# An antibody Fv against V-type ATP synthase subunit F

The target was V-type ATP synthase subunit F from Synergistales.

Target sequence (residues named without a prefix): MSSNPGKLKMAAVGDYESILPFQAVGIDPFFMEQGEEEQLRNLLKQLLQERYAVVFMVDRLYETQQEFIRELNESYPVSILPVPGVQGSTGIGVESIRASVERAVGMDIFSVE

Starting Fv (heavy chain H: and light chain L:, each numbered sequentially): VH: EVQLVQSGAEVKKPGASVKVSCKASGYSSNNPDIYWVRQAPGQGLEWIGEILSLIEKANFNEKFKSRATLTVDTSTSTAYLELSSLRSEDTAVYYCARVHNMTYWGQGTLVTVSS VL: DIQMTQSPSSLSASVGDRVTITCKASQNDYPYRAWFQQKPGKAPKGLIYSAPTLQSGVPSRFSGSGSGTDFTLTISSLQPEDFATYYCQQEYRNVITFGQGTKVEIK

The predicted pose of the binder on its target:
């Protein structure tokens, strides 16, 4: 998979079931089922060091890091955004993920060439 | 209100080192993230590097990477730029700035390198 | 290395004029775009951070726009305090690059 310098790097952080659909649309997955507060902070630091511009984070994990996320969003050109977790493996369609991502970033970033 | 106060002017000989300090006060209860820029007389802005203490990362302009050291003392909210192996071309005003909300810049530190 | 071409290098304008300054980058990788104002003998001051967001305390007559490799700073109605040198900034692969500057002078 080649990197295009003009495209946004996007990550999704959360449990396997919640994050797998994001992976399916080309968003880099970072699986974290249960994380100590320090583990989660270190992952966020790593994502920013790697220049991710958008980070979708399952809401239950996001809630444990609200203040740190606020500082990161204010200090760096990154959007760390909560997304609903999938309880009980109900799944999310590719079109639903694309719509959610487009609403969150305010643009169509999945255009096919 | 955030203030960034830099150390005073320095005169150095070629081959020496200089260490410029940048103390943050006011709204700086978090680890400071500091951006270093210089401006030679009559010239534009040149980025030296940054220290991003919130994410424990430093990034450098390749031109300076072998000679520049960036550090932060969080207990005093003070960032430091050390530039070694000075040359006359290093004569400039050196500025620090907050990465977040870049309306906050230090007053500048003139470093003059001459024989 | 990214190359930044800022144009024009200087311009003369009157109070009340609309002023547009353009930067073109050789590469586009990251949404971080910034604009700075500098007056003689003073430190630079940030105007726009991660365009189009105005820094706190910056008057609304300043706006930033653009996509891809091209981006602009617009001053909708120039004021006497706006005569200064303006710099654009972009980040590529963890390297920050400034444009060479645009001096805005009173006509």
């Amino acid at each position: 998979m080649s990197s295009n310098p003009g495209k946004l790097k996007m990550a999704a952080v959360g449990d396997y079931e919640s994050i797998l659909p994001f992976q399916a649309v080309g968003i880099d997955p970072f699986f974290m089922e249960q994380g100590e507060e320090e583990q989660l902070r270190n992952l966020l630091k790593q994502l920013l060091q790697e220049r991710y511009a958008v980070v979708f984070m399952v809401d239950r994990l996001y809630e444990t890091q609200q203040e740190f996320i606020r500082e990161l969003n204010e200090s760096y050109p990154v959007s760390i955004l909560p997304v609903p977790g999938v309880q009980g493996s109900t799944g999310i369609g590719v079109e639903s993920i694309r719509a959610s991502v487009e609403r969150a970033v305010g643009m169509d970033i999945f255009s096919v060439e | 209100e955030v203030q960034l106060v830099q150390s005073g002017a320095e005169v150095k000989k070629p081959g020496a080192s200089v260490k410029v300090s940048c103390k943050a006060s006011g709204y700086s209860s978090n680890n400071p993230d500091i951006y270093w820029v210089r401006q030679a007389p009559g010239q534009g802005l040149e980025w030296i590097g940054e220290i991003l203490s919130l994410i424990e990362k430093a990034n450098f302009n390749e031109k300076f990477k072998s000679r520049a050291t960036l550090t932060v003392d969080t207990s005093t909210s003070t960032a430091y730029l050390e530039l070694s192996s000075l040359r006359s071309e290093d004569t400039a005003v050196y500025y620090c700035a907050r990465v977040h909300n870049m309306t906050y810049w230090g007053q500048g530190t003139l470093v003059t390198v001459s024989s | 290395d990214i190359q930044m071409t800022q144009s024009p290098s200087s311009l003369s304008a009157s109070v009340g004029d609309r002023v547009t300054i353009t930067c073109k980058a050789s590469q586009n990788d990251y949404p971080y775009r910034a604009w700075f104002q500098q007056k003689p003998g003073k430190a630079p001051k940030g105007l726009i951070y991660s365009a189009p967001t105005l820094q706190s305390g910056v008057p609304s007559r300043f706006s930033g726009s653009g996509s891809g490799t091209d981006f602009t700073l617009t001053i909708s109605s120039l004021q006497p305090e706006d005569f200064a040198t303006y710099y654009c900034q972009q980040e590529y692969r963890n390297v920050i690059t400034f444009g060479q500057g645009t001096k805005v002078e009173i006509k």

Every structure here, and every gain, loss or lack of change in binding, was estimated by computation rather than measured.

## CDR-H2, CDR-H3 and the light chain around Arg51

Step 1 made the mutation H:Asn101→Lys in CDR-H3, where the asparagine had no lasting contact with the target. According to the prediction, the variant bound about as well as the starting design, which was kept. The lysine hydrogen-bonded to the backbone of Asn73 and lay against Glu74. Such contacts may have been too exposed to add much, since water competes for polar groups at a surface.

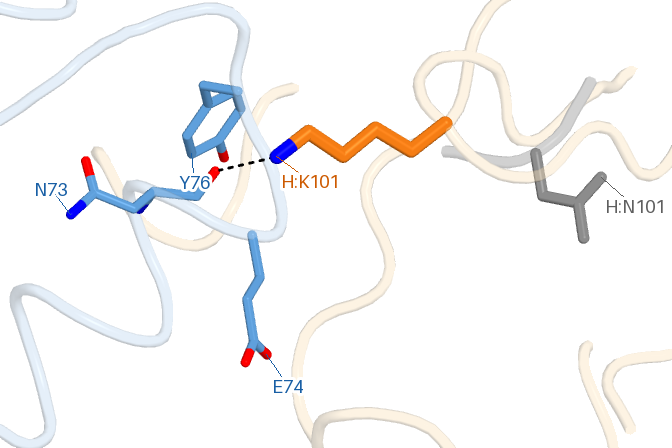
H:Asn101→Lys near Asn73, Glu74 and Tyr76, with the old binder laid onto the new pose, the old side chain gray, the new one orange and target residues blue. Each close-up shows one of several predicted models, with close polar atoms joined by dashes; the description keeps to bonds found in a majority of the models.

Step 2 combined H:Ile55→Val in CDR-H2 with L:Arg93→Ala and L:Asn94→Val in CDR-L3. H:Ile55 had nestled among Lys45, Leu48, Gln49 and Tyr76, with a backbone hydrogen bond to Gln49. L:Asn94 had hydrogen-bonded to Arg51, while L:Arg93 had no stable partner. When these mutations were introduced, predicted binding declined, and the variant could not be placed reliably on the target. Lost nonpolar contact or the lost side-chain hydrogen bond could have been responsible.

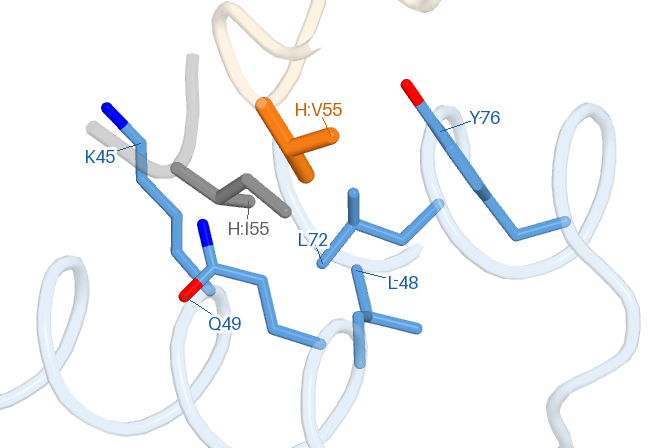
H:Ile55→Val with Lys45, Leu48, Gln49, Leu72 and Tyr76.

Step 3 tested L:Glu91→Ser alone, at a CDR-L3 glutamate that had formed a salt bridge with Arg51. Carrying this mutation, the binder was predicted to interact more weakly than the starting design, and its position became uncertain. Serine is short and uncharged, so the likely cost was the loss of a negative partner for Arg51.

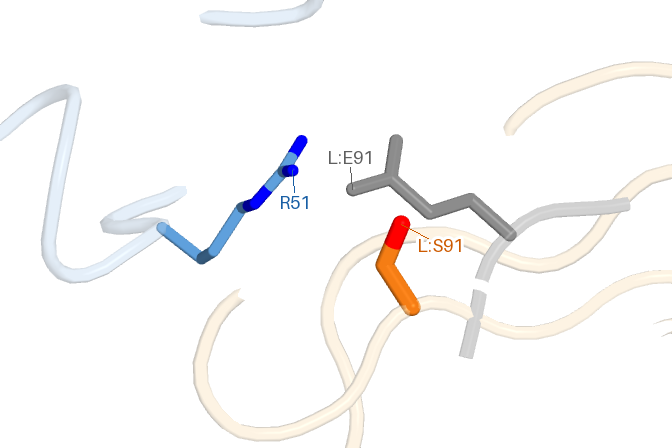
L:Glu91→Ser with Arg51.

Step 4 brought together H:Leu54→Asn, L:Tyr30→Lys and L:Glu91→Tyr. The CDR-H2 leucine had rested against Leu72 and Tyr76, the CDR-L1 tyrosine against Arg51 and Pro77, and the glutamate had paired with Arg51. The mutant's predicted binding was diminished, with no dependable model of the complex. Swapping a nearby acid for tyrosine while adding a lysine plausibly made the surface less welcoming to Arg51, though the polar residue at H:54 may also have hurt.

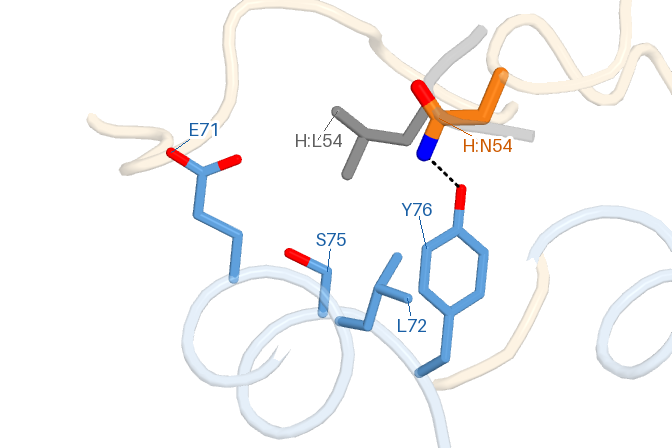
H:Leu54→Asn with Glu71, Leu72, Ser75 and Tyr76.

Step 5 introduced H:Lys57→His, L:Tyr92→Phe and L:Asn94→Trp. H:Lys57 in CDR-H2 had leaned on Gln49, L:Tyr92 in CDR-L3 had no regular contact, and L:Asn94 had hydrogen-bonded to Arg51. The variant's predicted binding outperformed that of the starting design, making it the best design so far.

The binder shifted on the target. H:His57 stayed against Gln49, L:Phe92 met Pro5, and L:Trp94 lay against Arg51, which L:Tyr30 no longer touched. A broad aromatic ring suits the flat, charged end of arginine, and phenylalanine suits proline's nonpolar ring. Either could have helped, but no single mutation could be credited.

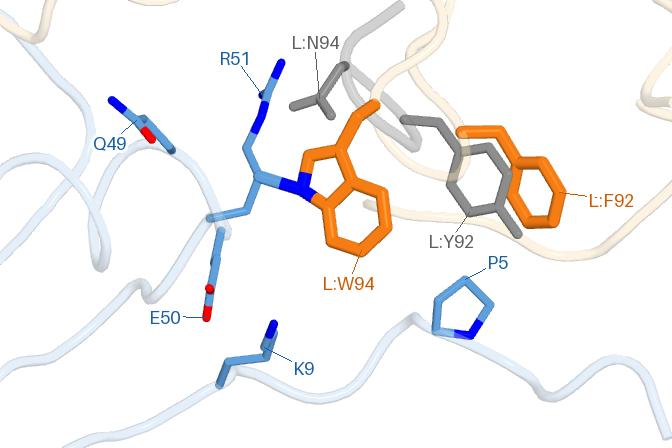
L:Asn94→Trp and L:Tyr92→Phe with Pro5, Lys9, Gln49, Glu50 and Arg51.

## The heavy-chain loops and the helices beside Tyr76

Step 6 made H:Asn31→Lys in CDR-H1, where the asparagine had only grazed Ser75. According to the prediction, this variant bound no differently from the best design so far, and it was not carried forward. The lysine found no steady partner, suggesting that this peripheral position contributed little with either residue.

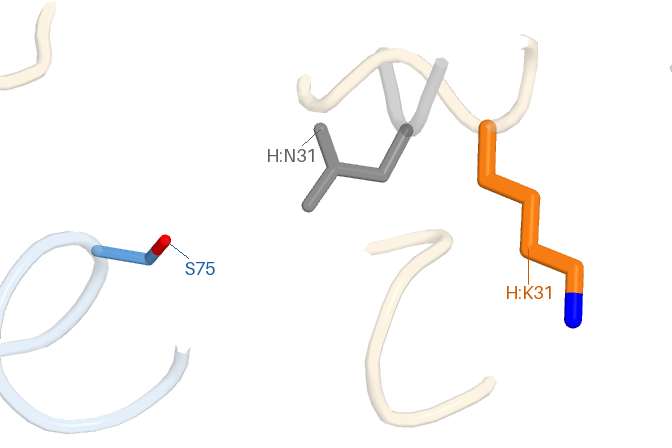
H:Asn31→Lys with Ser75.

Step 7 tried H:Ile55→Val by itself. The isoleucine still sat between Tyr76 and the helix bearing Lys45, Leu48 and Gln49. When valine was introduced, modelled binding declined and no trustworthy arrangement emerged. Valine is also branched and nonpolar but is one carbon smaller, so this site probably needed isoleucine's full reach. The same mutation may have accounted for some or all of the loss in step 2.

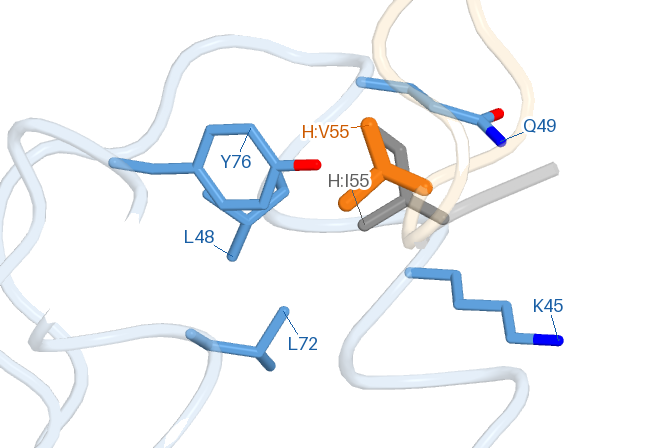
H:Ile55→Val with Lys45, Leu48, Gln49, Leu72 and Tyr76.

Step 8 combined H:Glu56→Asn, L:Tyr32→Phe and L:Trp94→Tyr. The CDR-H2 glutamate had formed a salt bridge with Lys45, L:Tyr32 in CDR-L1 had touched Pro77, and L:Trp94 had covered Arg51. Carrying these mutations, the binder was expected to interact far more weakly than the best design so far, and its placement was unresolved. Both light-chain positions stayed aromatic, which made the lost charge opposite Lys45 a natural suspect, although the missing hydroxyl or smaller ring could also have mattered.

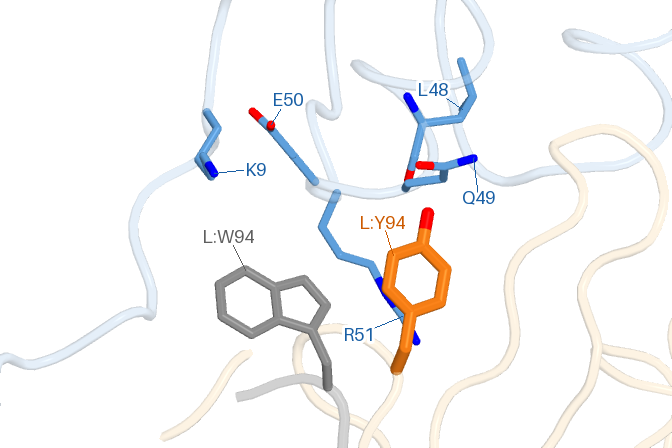
L:Trp94→Tyr with Lys9, Leu48, Gln49, Glu50 and Arg51, the variant laid onto the earlier design's pose.

Step 9 made H:Leu54→Val, H:Glu56→Val and L:Asn28→Ile. H:Leu54 had contacted Glu71, Leu72 and Tyr76, with a backbone hydrogen bond to Tyr76, and H:Glu56 had paired with Lys45. L:Asn28 in CDR-L1 had by then lost its original backbone bond to Gly6. Predicted binding was sharply diminished in this mutant, and the model settled on no convincing complex. Shortening the leucine and removing the acid probably loosened CDR-H2 from both helices, though their separate costs were unknown.

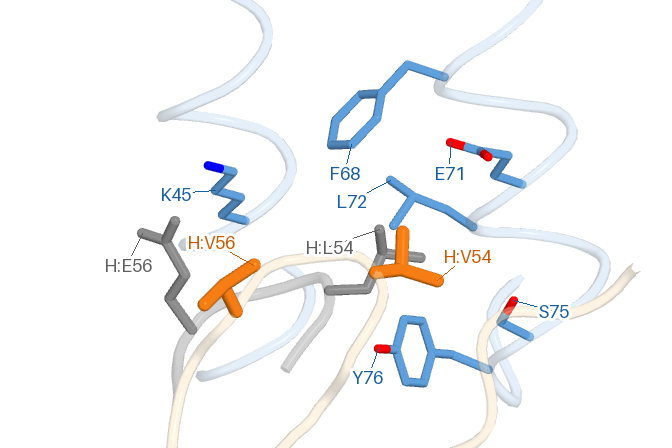
H:Leu54→Val and H:Glu56→Val with Lys45, Phe68, Glu71, Leu72, Ser75 and Tyr76.

Step 10 stayed within CDR-H2, with H:Ser53→Thr, H:Ile55→Asn and H:Glu56→Val. The serine had just brushed Tyr76, the isoleucine had filled the space between Leu48 and Tyr76, and the glutamate had engaged Lys45. In the prediction, the variant greatly underperformed the best design so far, without a reliable binding position. Asparagine is a poor match for a largely nonpolar site, and valine cannot form a salt bridge, so the helix bearing Lys45 likely lost neighboring anchors together.

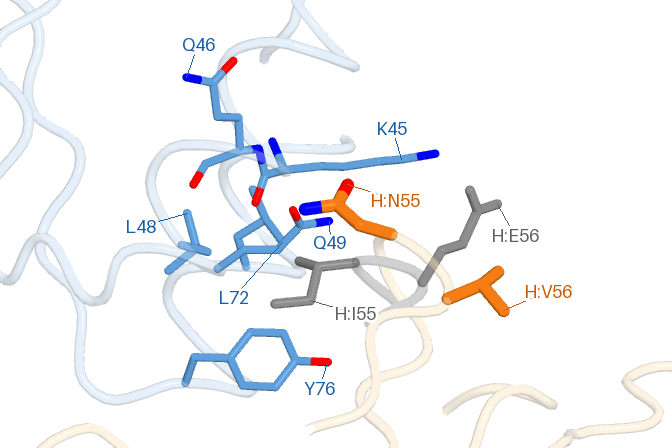
H:Ile55→Asn and H:Glu56→Val with Lys45, Leu48, Gln49 and Tyr76, the variant laid onto the earlier design's pose.

## The loops facing Arg51, Tyr76 and Pro77

Step 11 tested L:Trp94→Glu, replacing the ring that lay against Arg51. According to the prediction, the variant bound about as well as the best design so far, so tryptophan was retained. The binder moved, and the glutamate both touched Arg51 and formed a salt bridge with it. Charge pairing apparently made up for the lost aromatic surface, offering another way to satisfy the same arginine.

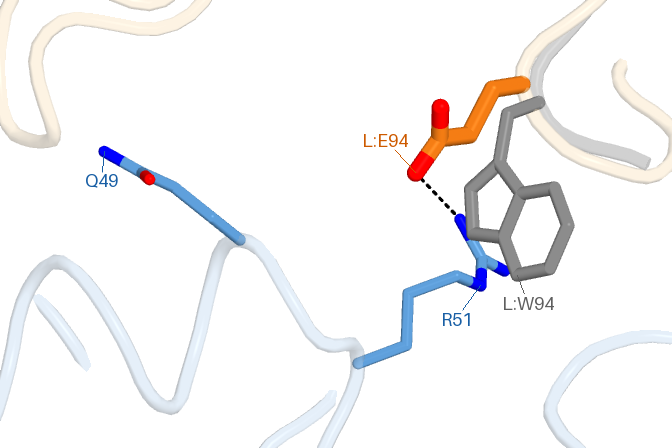
L:Trp94→Glu with Gln49 and Arg51, the old binder laid onto the new pose.

Step 12 combined H:Leu54→Asn, H:His57→Ser and H:His100→Trp. H:Leu54 had touched Glu71, Leu72 and Tyr76, and H:His57 had touched Gln49. H:His100 in CDR-H3 had rested on Ser75 and hydrogen-bonded to its backbone. When these mutations were introduced, computed binding declined steeply, leaving the complex poorly defined. Reduced contact in CDR-H2 or crowding by tryptophan could each have contributed.

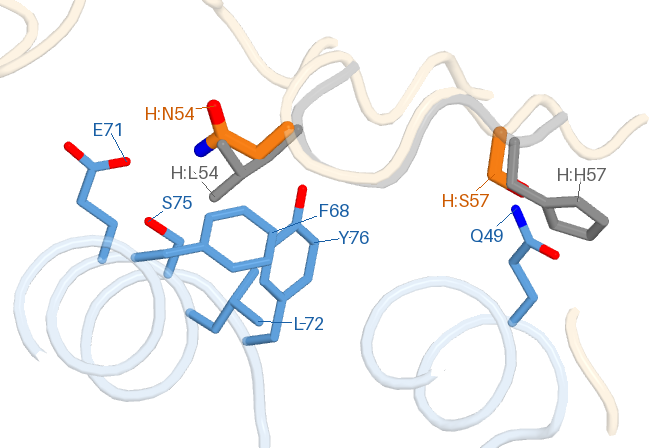
H:Leu54→Asn and H:His57→Ser with Gln49, Phe68, Glu71, Leu72, Ser75 and Tyr76.

Step 13 introduced H:Asp33→Val, H:His100→Tyr and L:Glu91→Trp. The CDR-H1 aspartate had touched and hydrogen-bonded to Tyr76, and H:His100 had engaged Ser75, while L:Glu91 had no persistent contact in this design. Carrying these mutations, the binder formed a far weaker predicted interaction than the best design so far and could not be positioned with confidence. Valine cannot accept a hydrogen bond from a tyrosine hydroxyl, and the larger rings may have fitted poorly, but these effects were not separated.

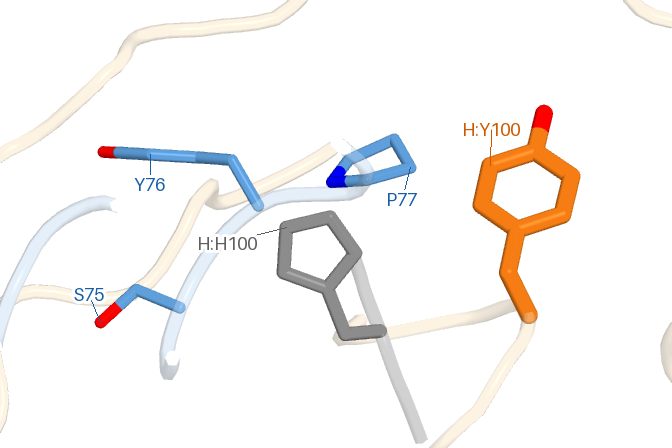
H:His100→Tyr with Ser75, Tyr76 and Pro77, the variant laid onto the earlier design's pose.

Step 14 returned to H:Asn101→Lys, now alongside the mutations from step 5. The asparagine still lacked a steady contact. The mutant's predicted binding was greatly enhanced, and it became the best design so far.

The binder repositioned, with H:Lys101 lying against Tyr76. H:Glu56 gained closer contact with Lys45 and a backbone hydrogen bond to Gln49. H:His100 reached Pro77 but lost its bond to Ser75, and H:His57 left Gln49. Lysine's long chain can pack along an aromatic ring while its charge interacts with the ring face. Since the same mutation was neutral in step 1, where it met Asn73 and Glu74, its value probably depended on a background that let it reach Tyr76.

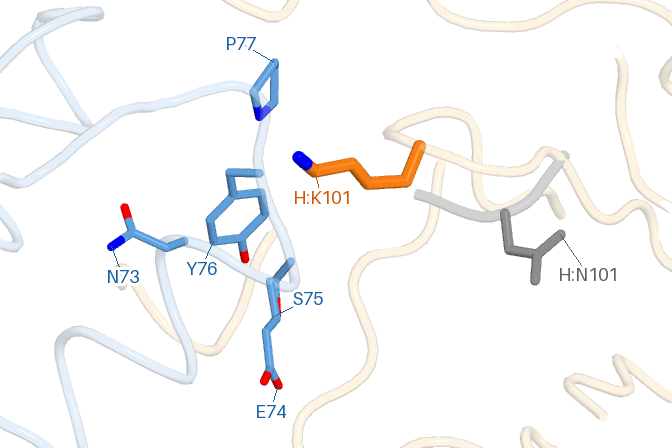
H:Asn101→Lys with Asn73, Glu74, Ser75, Tyr76 and Pro77, the old binder laid onto the new pose.

Step 15 made L:Tyr32→Glu, L:Arg93→Ala and L:Trp94→Val. L:Tyr32 had rested on Pro77, and L:Arg93 had lain against Arg51, close to the like-charged Lys9. L:Trp94 by now touched Leu48, Arg51, Tyr76 and Pro77 and hydrogen-bonded to the Leu48 backbone. The variant's predicted binding fell far short of the best design so far.

L:Glu32 made no lasting contact, and L:Ala93 and L:Val94 only skimmed Arg51. As the binder shifted, H:His57 regained Gln49, but H:Glu56 lost its bond to that residue, H:His100 left Pro77 and H:Lys101 left Tyr76. The large light-chain side chains had probably helped hold the heavy chain in place as well. Any relief of repulsion from Lys9 was evidently outweighed.

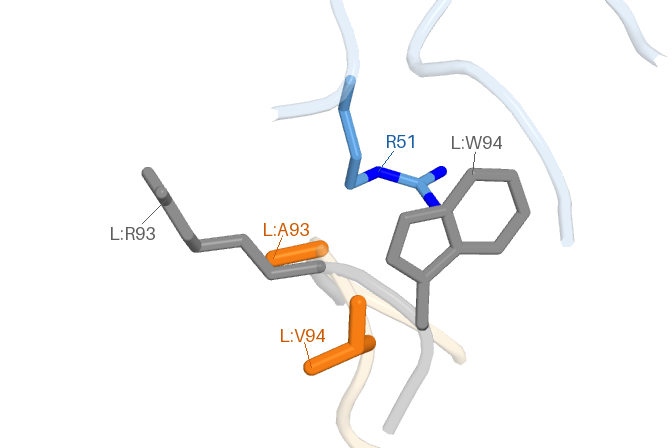
L:Trp94→Val and L:Arg93→Ala with Arg51, the old binder laid onto the new pose.

Step 16 combined H:Ser29→Tyr, H:Leu54→Tyr and H:His100→Val. The CDR-H1 serine had lightly touched Glu71, H:Leu54 had sat among Phe68, Glu71, Leu72 and Tyr76, and H:His100 had contacted Tyr76 and Pro77. According to the prediction, the variant bound far worse than the best design so far, with no well-supported orientation. Tyrosine may have been too bulky for the leucine's site, or valine too small to replace the histidine.

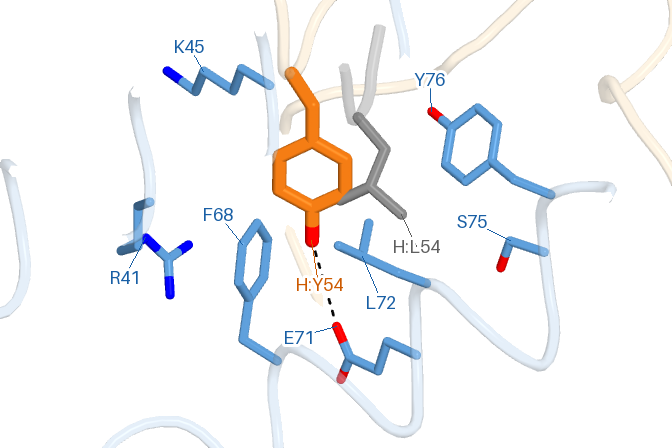
H:Leu54→Tyr with Lys45, Phe68, Glu71, Leu72 and Tyr76.

Step 17 tested L:Ile96→Asp in CDR-L3, where the isoleucine had no steady contact with the target. When it was introduced, predicted binding improved, and the variant became the best design so far. The aspartate made no steady contact either. Elsewhere, H:Leu54 gained a backbone hydrogen bond to Tyr76, H:His57 returned to Gln49 and L:Arg93 touched Lys9, while L:Trp94 lost its packing against Leu48. Direct contacts did not explain the gain, which might have come from a change in loop shape or overall charge.

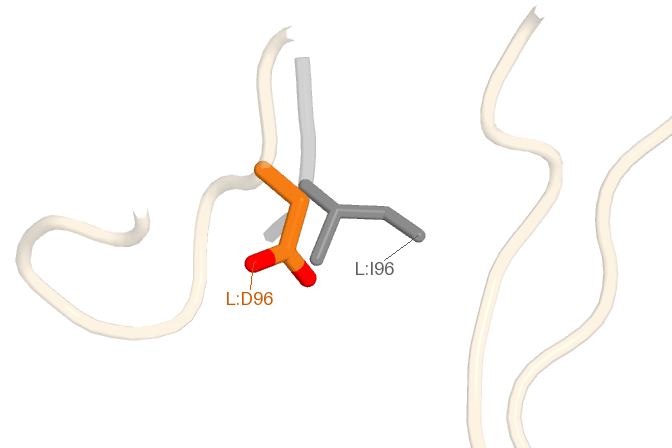
Close-up of L:Ile96→Asp, with no target residue near enough to be drawn.

## The interface as a whole

The best design overall came from step 17 and carried H:Lys57→His, H:Asn101→Lys, L:Tyr92→Phe, L:Asn94→Trp and L:Ile96→Asp. It was predicted to bind far better than the starting design, with a confidently modelled interface.

Final Fv: VH: EVQLVQSGAEVKKPGASVKVSCKASGYSSNNPDIYWVRQAPGQGLEWIGEILSLIEHANFNEKFKSRATLTVDTSTSTAYLELSSLRSEDTAVYYCARVHKMTYWGQGTLVTVSS VL: DIQMTQSPSSLSASVGDRVTITCKASQNDYPYRAWFQQKPGKAPKGLIYSAPTLQSGVPSRFSGSGSGTDFTLTISSLQPEDFATYYCQQEFRWVDTFGQGTKVEIK

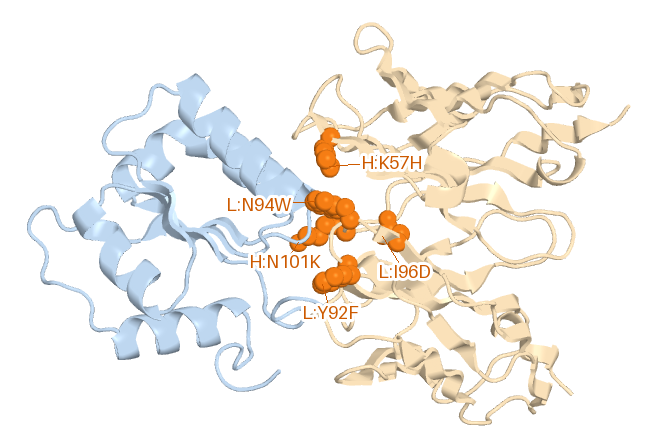
The whole final complex, with the target pale blue, the binder pale orange and side chains that differ from the start as orange spheres.

The predictions favored a binder that surrounded Tyr76. H:Asp33 supplied a hydrogen bond, while H:Leu52, H:Leu54, H:Ile55, H:Lys101 and L:Trp94 supplied packing surface. The evidence was clearest for isoleucine at H:55, where even valine cost predicted binding, and for lysine at H:101, provided it could reach Tyr76. Leucine at H:54, histidine at H:100 and the acids at H:33 and H:56, the latter paired with Lys45, also looked worth keeping, though they were replaced only in combinations.

Around Arg51 and Pro77, the predictions favored glutamate at L:91 and aromatic side chains at L:32 and L:94. Glutamate matched tryptophan at L:94 in an earlier design, before the ring gained its wider contacts. Aspartate at L:96 helped indirectly. The changes to avoid were shrinking the nonpolar anchors of CDR-H2 or making them polar, removing the acids facing Lys45 and Arg51, and stripping the large side chains from the light-chain loops.